Changing a minibinder against a Streptomyces cysteine dioxygenase

The target was cysteine dioxygenase from Streptomyces.

Target sequence: MNSDSDLQIAGDIFEVTHLLQPPREHPATVAEFVGLARAVAADRDQWAPLVEYDATTRWYHRLRTGPGYEVWLLSWLPGQGSGRHDHGRSSGVLTVLDGELTEHSTSGSRLLTSGTQRVFAPGYVHEVTNDALTPAVSLHVYFPGLTDMPMHPRARARHEGAPAAQRAATHP

Starting binder sequence: MKFVAKFKDISIYLNESTNIYAFKFPNGLYLYISLDTGNKAFFDSKNPKVFDKPKGMSDEELDELIKEGIKEAKQ

A model of the two together, with the target as the first chain:
Amino acid sequence: MNSDSDLQIAGDIFEVTHLLQPPREHPATVAEFVGLARAVAADRDQWAPLVEYDATTRWYHRLRTGPGYEVWLLSWLPGQGSGRHDHGRSSGVLTVLDGELTEHSTSGSRLLTSGTQRVFAPGYVHEVTNDALTPAVSLHVYFPGLTDMPMHPRARARHEGAPAAQRAATHP
Amino acid sequence: MKFVAKFKDISIYLNESTNIYAFKFPNGLYLYISLDTGNKAFFDSKNPKVFDKPKGMSDEELDELIKEGIKEAKQ
Repeated sequence: MNSDSDLQIAGDIFEVTHLLQPPREHPATVAEFVGLARAVAADRDQWAPLVEYDATTRWYHRLRTGPGYEVWLLSWLPGQGSGRHDHGRSSGVLTVLDGELTEHSTSGSRLLTSGTQRVFAPGYVHEVTNDALTPAVSLHVYFPGLTDMPMHPRARARHEGAPAAQRAATHP
Repeated sequence: MKFVAKFKDISIYLNESTNIYAFKFPNGLYLYISLDTGNKAFFDSKNPKVFDKPKGMSDEELDELIKEGIKEAKQ
């Protein structure tokens, strides 16, 4: 019985393999969305010319919409932040493209340097800030695409009463 | 960041959680000042890069601008 090694010797199959390459499928798994984010990040000509800045809030731009996902590009001037939030039903991949960001959660704070990726499950509560004196740029993949982003303001009241339901954003 | 003052043609913003002021100039320059460290940096949003000080501005002009802007922002 011939092995798969013997099939490689039939190198004619390699040419047929090129023709049999499956159609490009859209990403559907966490690993595929991490890979998508990496591929977009690596192609700076695709995103870097689009980056703008806003002094009053983070700048954001929806770079791509695909089946079951969205890709967003954000810039963060020093001192800007997301506020404490989650992503509703969406999972997310955050990739730092330039500069650095700090992620705050119940488990503490984490520095996210350029090239760092973070994956978030649905309902994960965090806040992201730019604590540095240089601008940051980040890429966000949401799957499914973001339909709301519930805010969780820090409890400033005397009692621990649950915050009232907040108006959800449709952007990161 | 929260808008906290306008000084001359400069809009001044503060993020209280990071203690960073942003001075937004009309020409697309931003001056960031960390209250925690005293460090500062300029950013040109139209040609993205960070630098110490614009050409033609003396150190004394910069220091006075910062002092006056922060004073206005704290009122």

All structures and binding effects described here were predicted by computation, and none is an experimental finding.

Round 1 combined T18N and Y32R. The binder's Thr18 lay in a loop against the target's Gly79 and Asp131, and its Tyr32, on strand 4, rested on the target's Leu77 and Pro78. Introduced into the binder, the pair compromised predicted affinity. The variant could not be placed reliably on the target. Replacing an aromatic ring with a charged group beside nonpolar residues may have been costly, though either change could have been responsible.

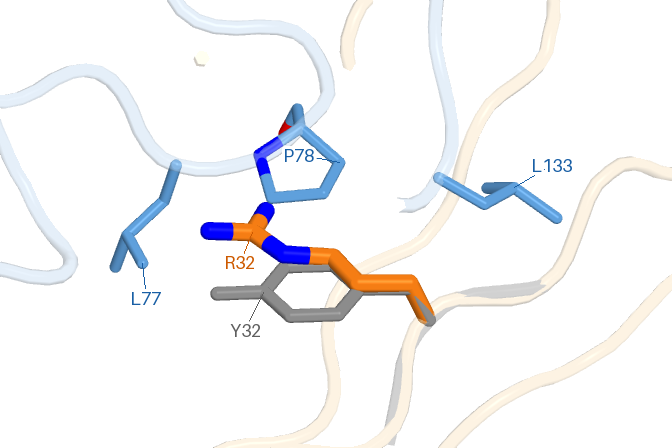
Y32R near the target's Leu77, Pro78 and Leu133, with the variant laid onto the earlier pose, the old side chain gray, the new one orange and target residues blue. Here and below, any dashes link polar atoms that lie close in one sampled model; the discussion ignores those that don't recur across predictions.

Round 2 made Y30R and P48F in the starting binder. Its Tyr30, on strand 4, touched the target's Ala55 and Leu77, while its loop residue Pro48 met the target's Tyr53. Together the changes likely disfavored complex formation, and no dependable binding geometry emerged. Arginine may have suited that nonpolar surface poorly, but its effect could not be separated from that of the new phenylalanine.

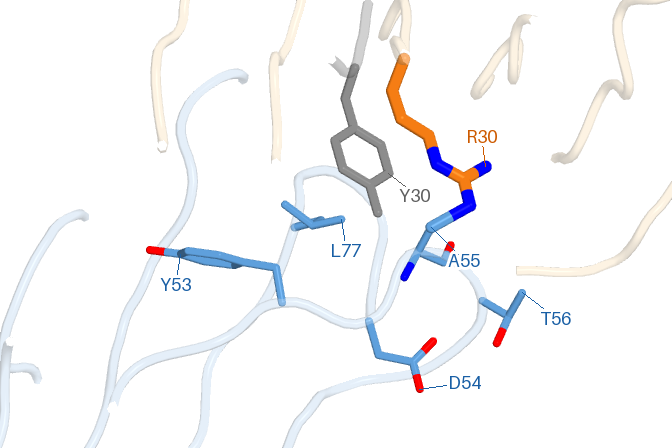
Y30R with the target's Tyr53, Asp54, Ala55, Thr56 and Leu77.

Round 3 paired Y32M with N39F. The binder's Tyr32 covered the target's Leu77 and Pro78, whereas its Asn39, on strand 5, only grazed the target's Leu133. Predicted affinity stood below that of the working design, still the starting binder, and the variant's position was uncertain. Flexible methionine may have replaced a flat ring poorly, or phenylalanine may have been awkward at the interface's edge.

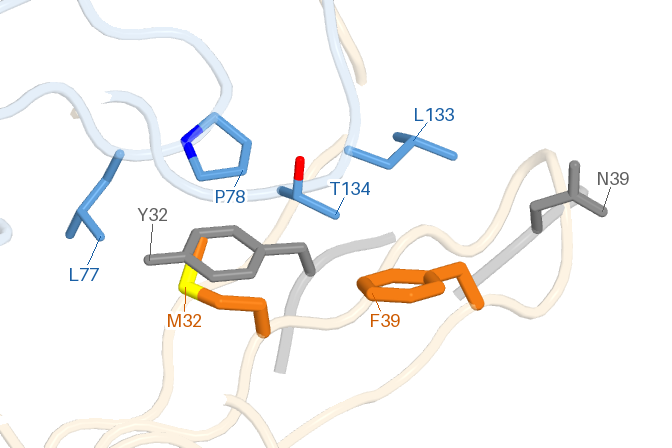
Y32M and N39F with the target's Leu77, Pro78, Leu133 and Thr134.

Round 4 tested N15L alone. The binder's Asn15, on strand 2, lay against the target's Gly79 and formed a hydrogen bond to its backbone. The change weakened modelled affinity and left no trustworthy pose. Leucine is close to asparagine in size, but its side chain cannot form hydrogen bonds, so the likely cost was a lost polar link to the target's loop.

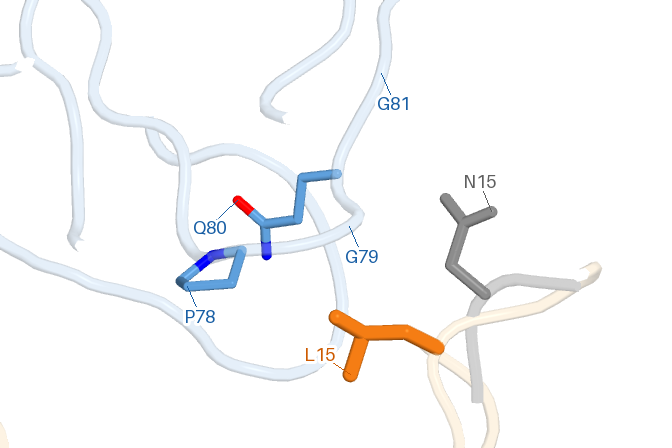
N15L with the target's Pro78, Gly79, Gln80 and Gly81.

Round 5 tested N47D, at a binder loop position that had no lasting contact with the target. The change likely favored complex formation and was carried into the working design. Asp47 made no persistent contact either. Elsewhere, the binder's Val50 reached the target's Pro135, while its Met1, Tyr13 and Lys24 lost touch with the target's Gln80, Thr56 and Ala55, respectively. These contacts did not explain the gain, which may have come indirectly from the added charge or an altered loop shape.

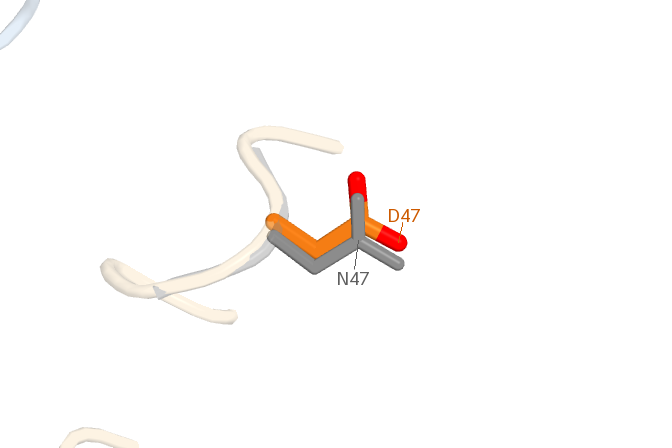
N47D, with the old binder laid onto the new pose and no target residue close enough to be drawn.

Round 6 made P48F alone, replacing the binder proline that leaned on the target's Tyr53. Computed affinity fell below that of the working design, and the complex had no well-defined arrangement. Phenylalanine can stack against tyrosine, but it is much larger than proline, and the surrounding binder side chains may have left it too little room.

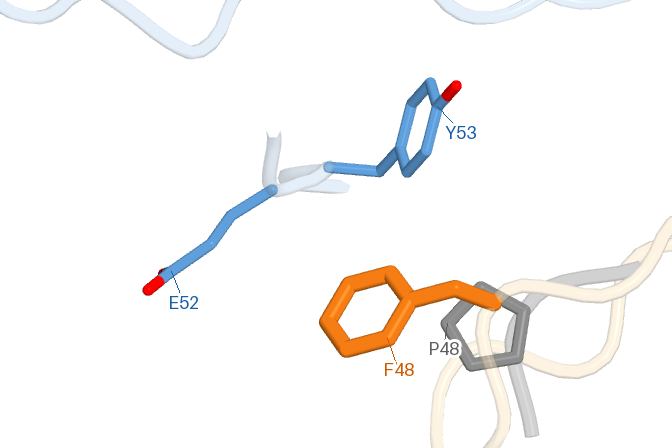
P48F with the target's Glu52 and Tyr53.

Round 7 introduced A41L on the binder's strand 5, where alanine just brushed the target's Leu133. The resulting binder had poorer predicted affinity and no reliable placement. Although leucine could in principle have added nonpolar contact, the result suggested that this space accommodated a methyl group more readily than a branched side chain.

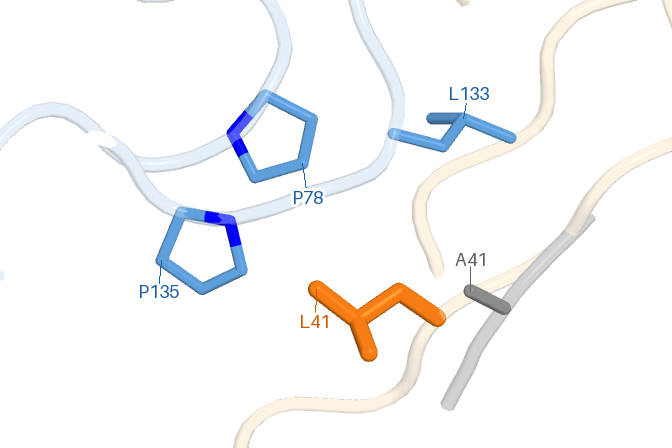
A41L with the target's Pro78, Leu133 and Pro135.

Round 8 combined Y30F and F43A. In the working design, the binder's Tyr30 touched the target's Ala55, and its Phe43, on strand 5, lay against the target's Tyr53 and Leu77. The pair was predicted to disfavor complex formation, and the pose was unresolved. Removing a whole ring at position 43 plausibly left a nonpolar patch uncovered, although the missing hydroxyl at position 30 could also have mattered.

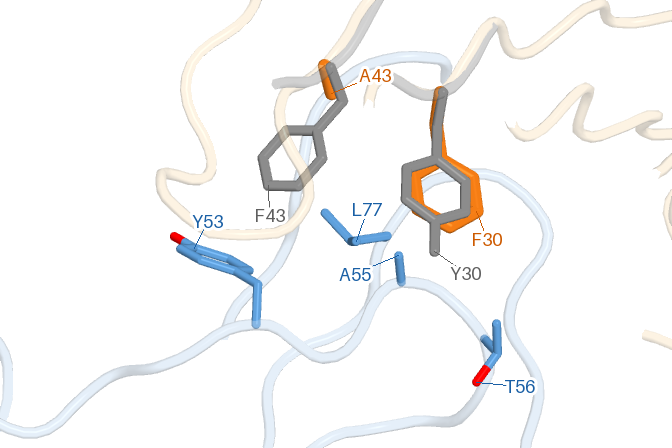
Y30F and F43A with the target's Tyr53, Ala55, Thr56 and Leu77, the variant laid onto the earlier pose.

Round 9 combined F43L and P48F. The binder's Phe43 met the target's Tyr53 and Leu77, and its Pro48 also met Tyr53. Predicted affinity stood far above that of the working design, and both changes were kept. Phe48 now covered the target's Tyr53 and Leu77, while Leu43 lay against the target's Pro135. The binder's Thr18 gained a hydrogen bond to the backbone of the target's Gly79, although its Asn15 no longer nestled against that glycine and its Val50 left Pro135.

P48F had fared worse in rounds 2 and 6, when Phe43 was still present. The two rings may have competed for the same patch, with the smaller leucine making room for Phe48. F43L was never tested alone, so the gain belonged to the pair.

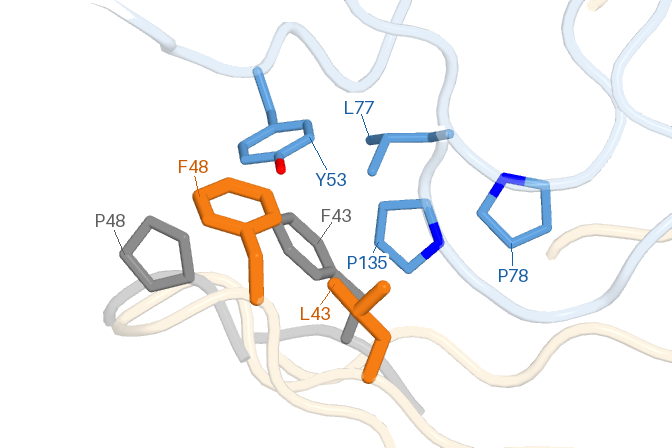
F43L and P48F with the target's Tyr53, Leu77, Pro78 and Pro135.

Round 10 made Y32V and F48N. The binder's Tyr32 rested on the target's Pro78, and its Phe48 on the target's Tyr53 and Leu77. Together the changes severely compromised predicted affinity, and no credible pose remained. Each removed an aromatic ring from a nonpolar contact. Valine may have been too short and asparagine too polar, but their separate costs were unknown.

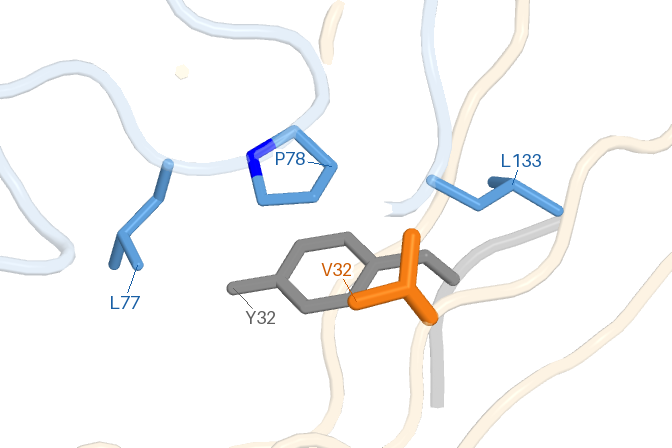
Y32V with the target's Leu77, Pro78 and Leu133.

Round 11 paired N39L with F48E. The binder's Asn39 skimmed the target's Leu133, while its Phe48 covered the target's Tyr53 and Leu77. The pair likely disfavored complex formation strongly, leaving the binder's placement uncertain. A carboxylate is costly to bury against nonpolar side chains, which made Glu48 a plausible cause, though Leu39 may have contributed.

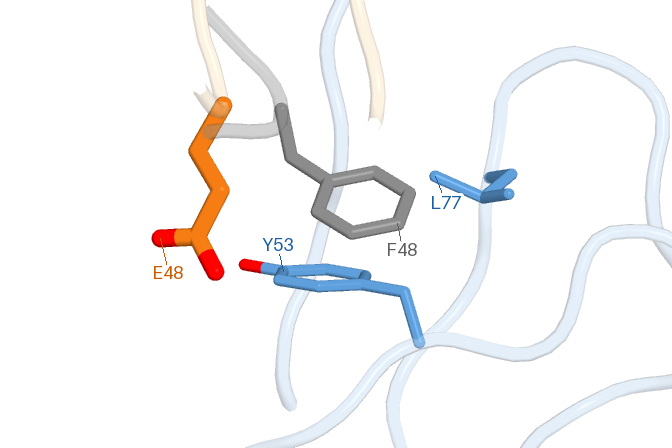
F48E with the target's Tyr53 and Leu77, the variant laid onto the earlier pose.

Round 12 combined A41L and F48A. The binder's Ala41 now sat against the target's Leu133, and its Phe48 against the target's Tyr53 and Leu77. Modelled affinity stood far below that of the working design, with no dependable pose. A41L had already been unfavorable alone, and alanine at position 48 probably could not fill the space left by the ring, so both may have contributed.

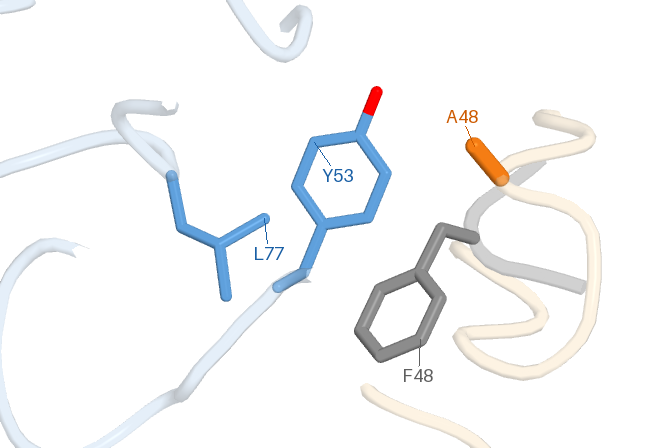
F48A with the target's Tyr53 and Leu77.

Round 13 made I20H and N39L. The binder's Ile20, on strand 3, touched the target's Gly79 and Asp131, and its Asn39 had only slight contact with the target's Leu133. Introduced together, the changes gave much poorer predicted affinity and an unresolved complex. Histidine's flat, polar ring may have fitted badly where branched isoleucine had lain between the target's loops. Leu39 again could not be ruled out.

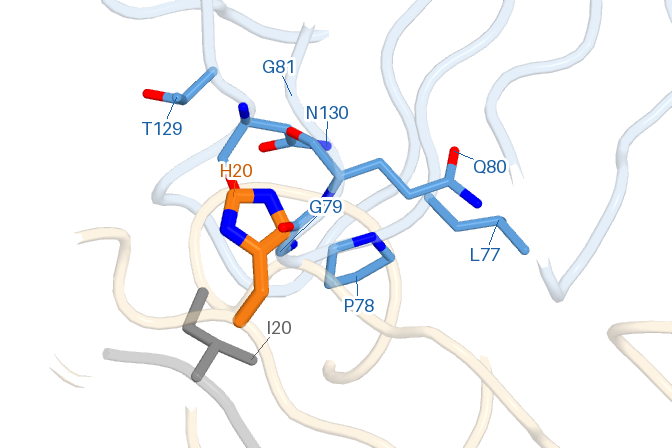
I20H with the target's Leu77 through Gly81, Thr129 and Asn130, the variant laid onto the earlier pose.

Round 14 combined N39E and V50P. The binder's Asn39 grazed the target's Leu133, and its loop residue Val50 touched the target's Thr134. The pair likely favored complex formation, and both changes entered the working design. Glu39 still only brushed Leu133, and Pro50 had no lasting target contact, but the binder's Leu43 gained contact with the target's Pro78. Proline may have stiffened the loop carrying Phe48, and glutamate may have suited an exposed edge. Neither was tested alone, and the contacts offered little explanation.

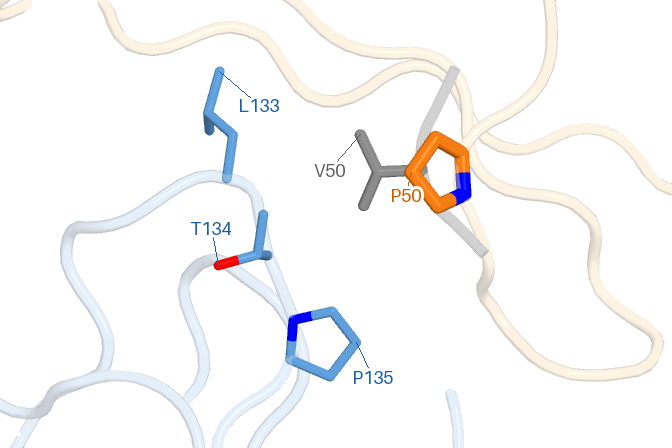
V50P with the target's Leu133, Thr134 and Pro135.

Round 15 paired T18N with I20A. The binder's Thr18 touched the target's Gly79 and Thr129 and formed a hydrogen bond to the Gly79 backbone. Its Ile20 lay against the target's Pro78, Gly79 and Asp131. Predicted affinity stood far below that of the working design, and the pose shifted. Asn18 touched Gly79 and Asp131 without that hydrogen bond, while Ala20 made no steady contact.

The binder's Asn15 now touched Gly79 but bonded to the backbone of the target's Pro78 instead, its Ser17 bonded to the Gly79 backbone, and its Met1 left Gly79. The new hydrogen bonds apparently did not compensate for the lost interactions, though neither change could be blamed alone.

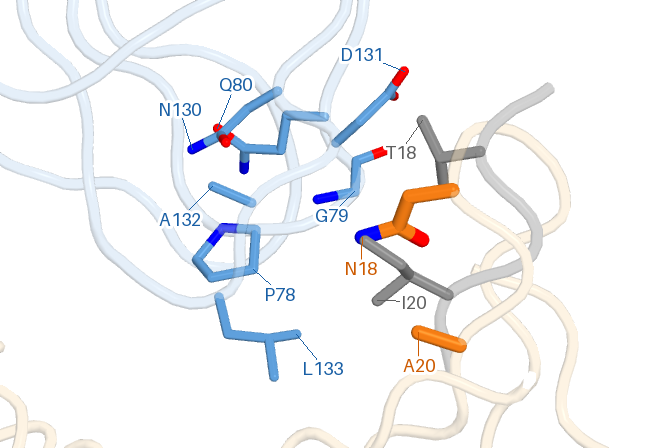
T18N and I20A with the target's Pro78 through Gln80 and Asn130 through Leu133.

The best design overall came from round 14 and carried N39E, F43L, N47D, P48F and V50P. Its predicted binding was far better than that of the starting binder, and its interface was modelled with confidence.

Final binder sequence: MKFVAKFKDISIYLNESTNIYAFKFPNGLYLYISLDTGEKAFLDSKDFKPFDKPKGMSDEELDELIKEGIKEAKQ

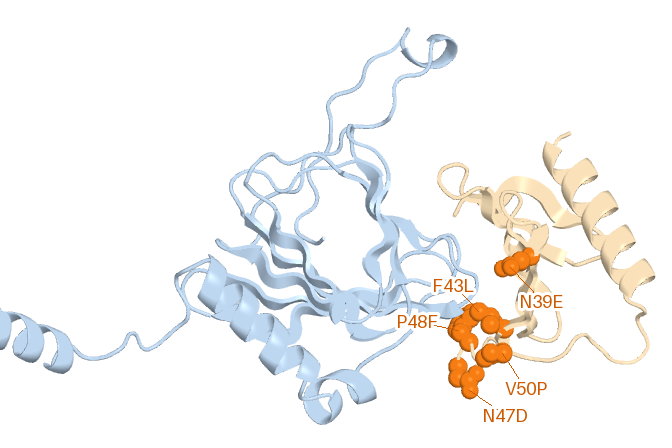
The whole final complex, with the target pale blue, the binder pale orange and side chains that differ from the start as orange spheres.

Against this target, the predictions favored nonpolar coverage beside a polar anchor. The coverage came from an aromatic ring at binder position 48 on the target's Tyr53 and Leu77, paired with leucine at 43 on its Pro78 and Pro135. The binder's Tyr30, Tyr32 and small Ala41 met the target's Ala55, Pro78 and Leu133, respectively, and its branched Ile20 lay against Pro78, Gly79 and Asp131. The anchor came from the binder's Asn15 and Thr18, which formed hydrogen bonds to the target's Gly79 backbone, with the binder's Ser17 bonding to the target's Glu127 nearby. Asp47, and Glu39 together with Pro50, were favored despite little direct contact.

The predictions argued against leucine at binder positions 15 or 41, and against phenylalanine at both 43 and 48. Less certainly, since the evidence came from paired changes, they disfavored replacing Thr18, Ile20, Tyr30 or Tyr32, putting a large nonpolar residue at 39, shrinking 43 to alanine, or giving up Phe48 for a small, polar or charged side chain.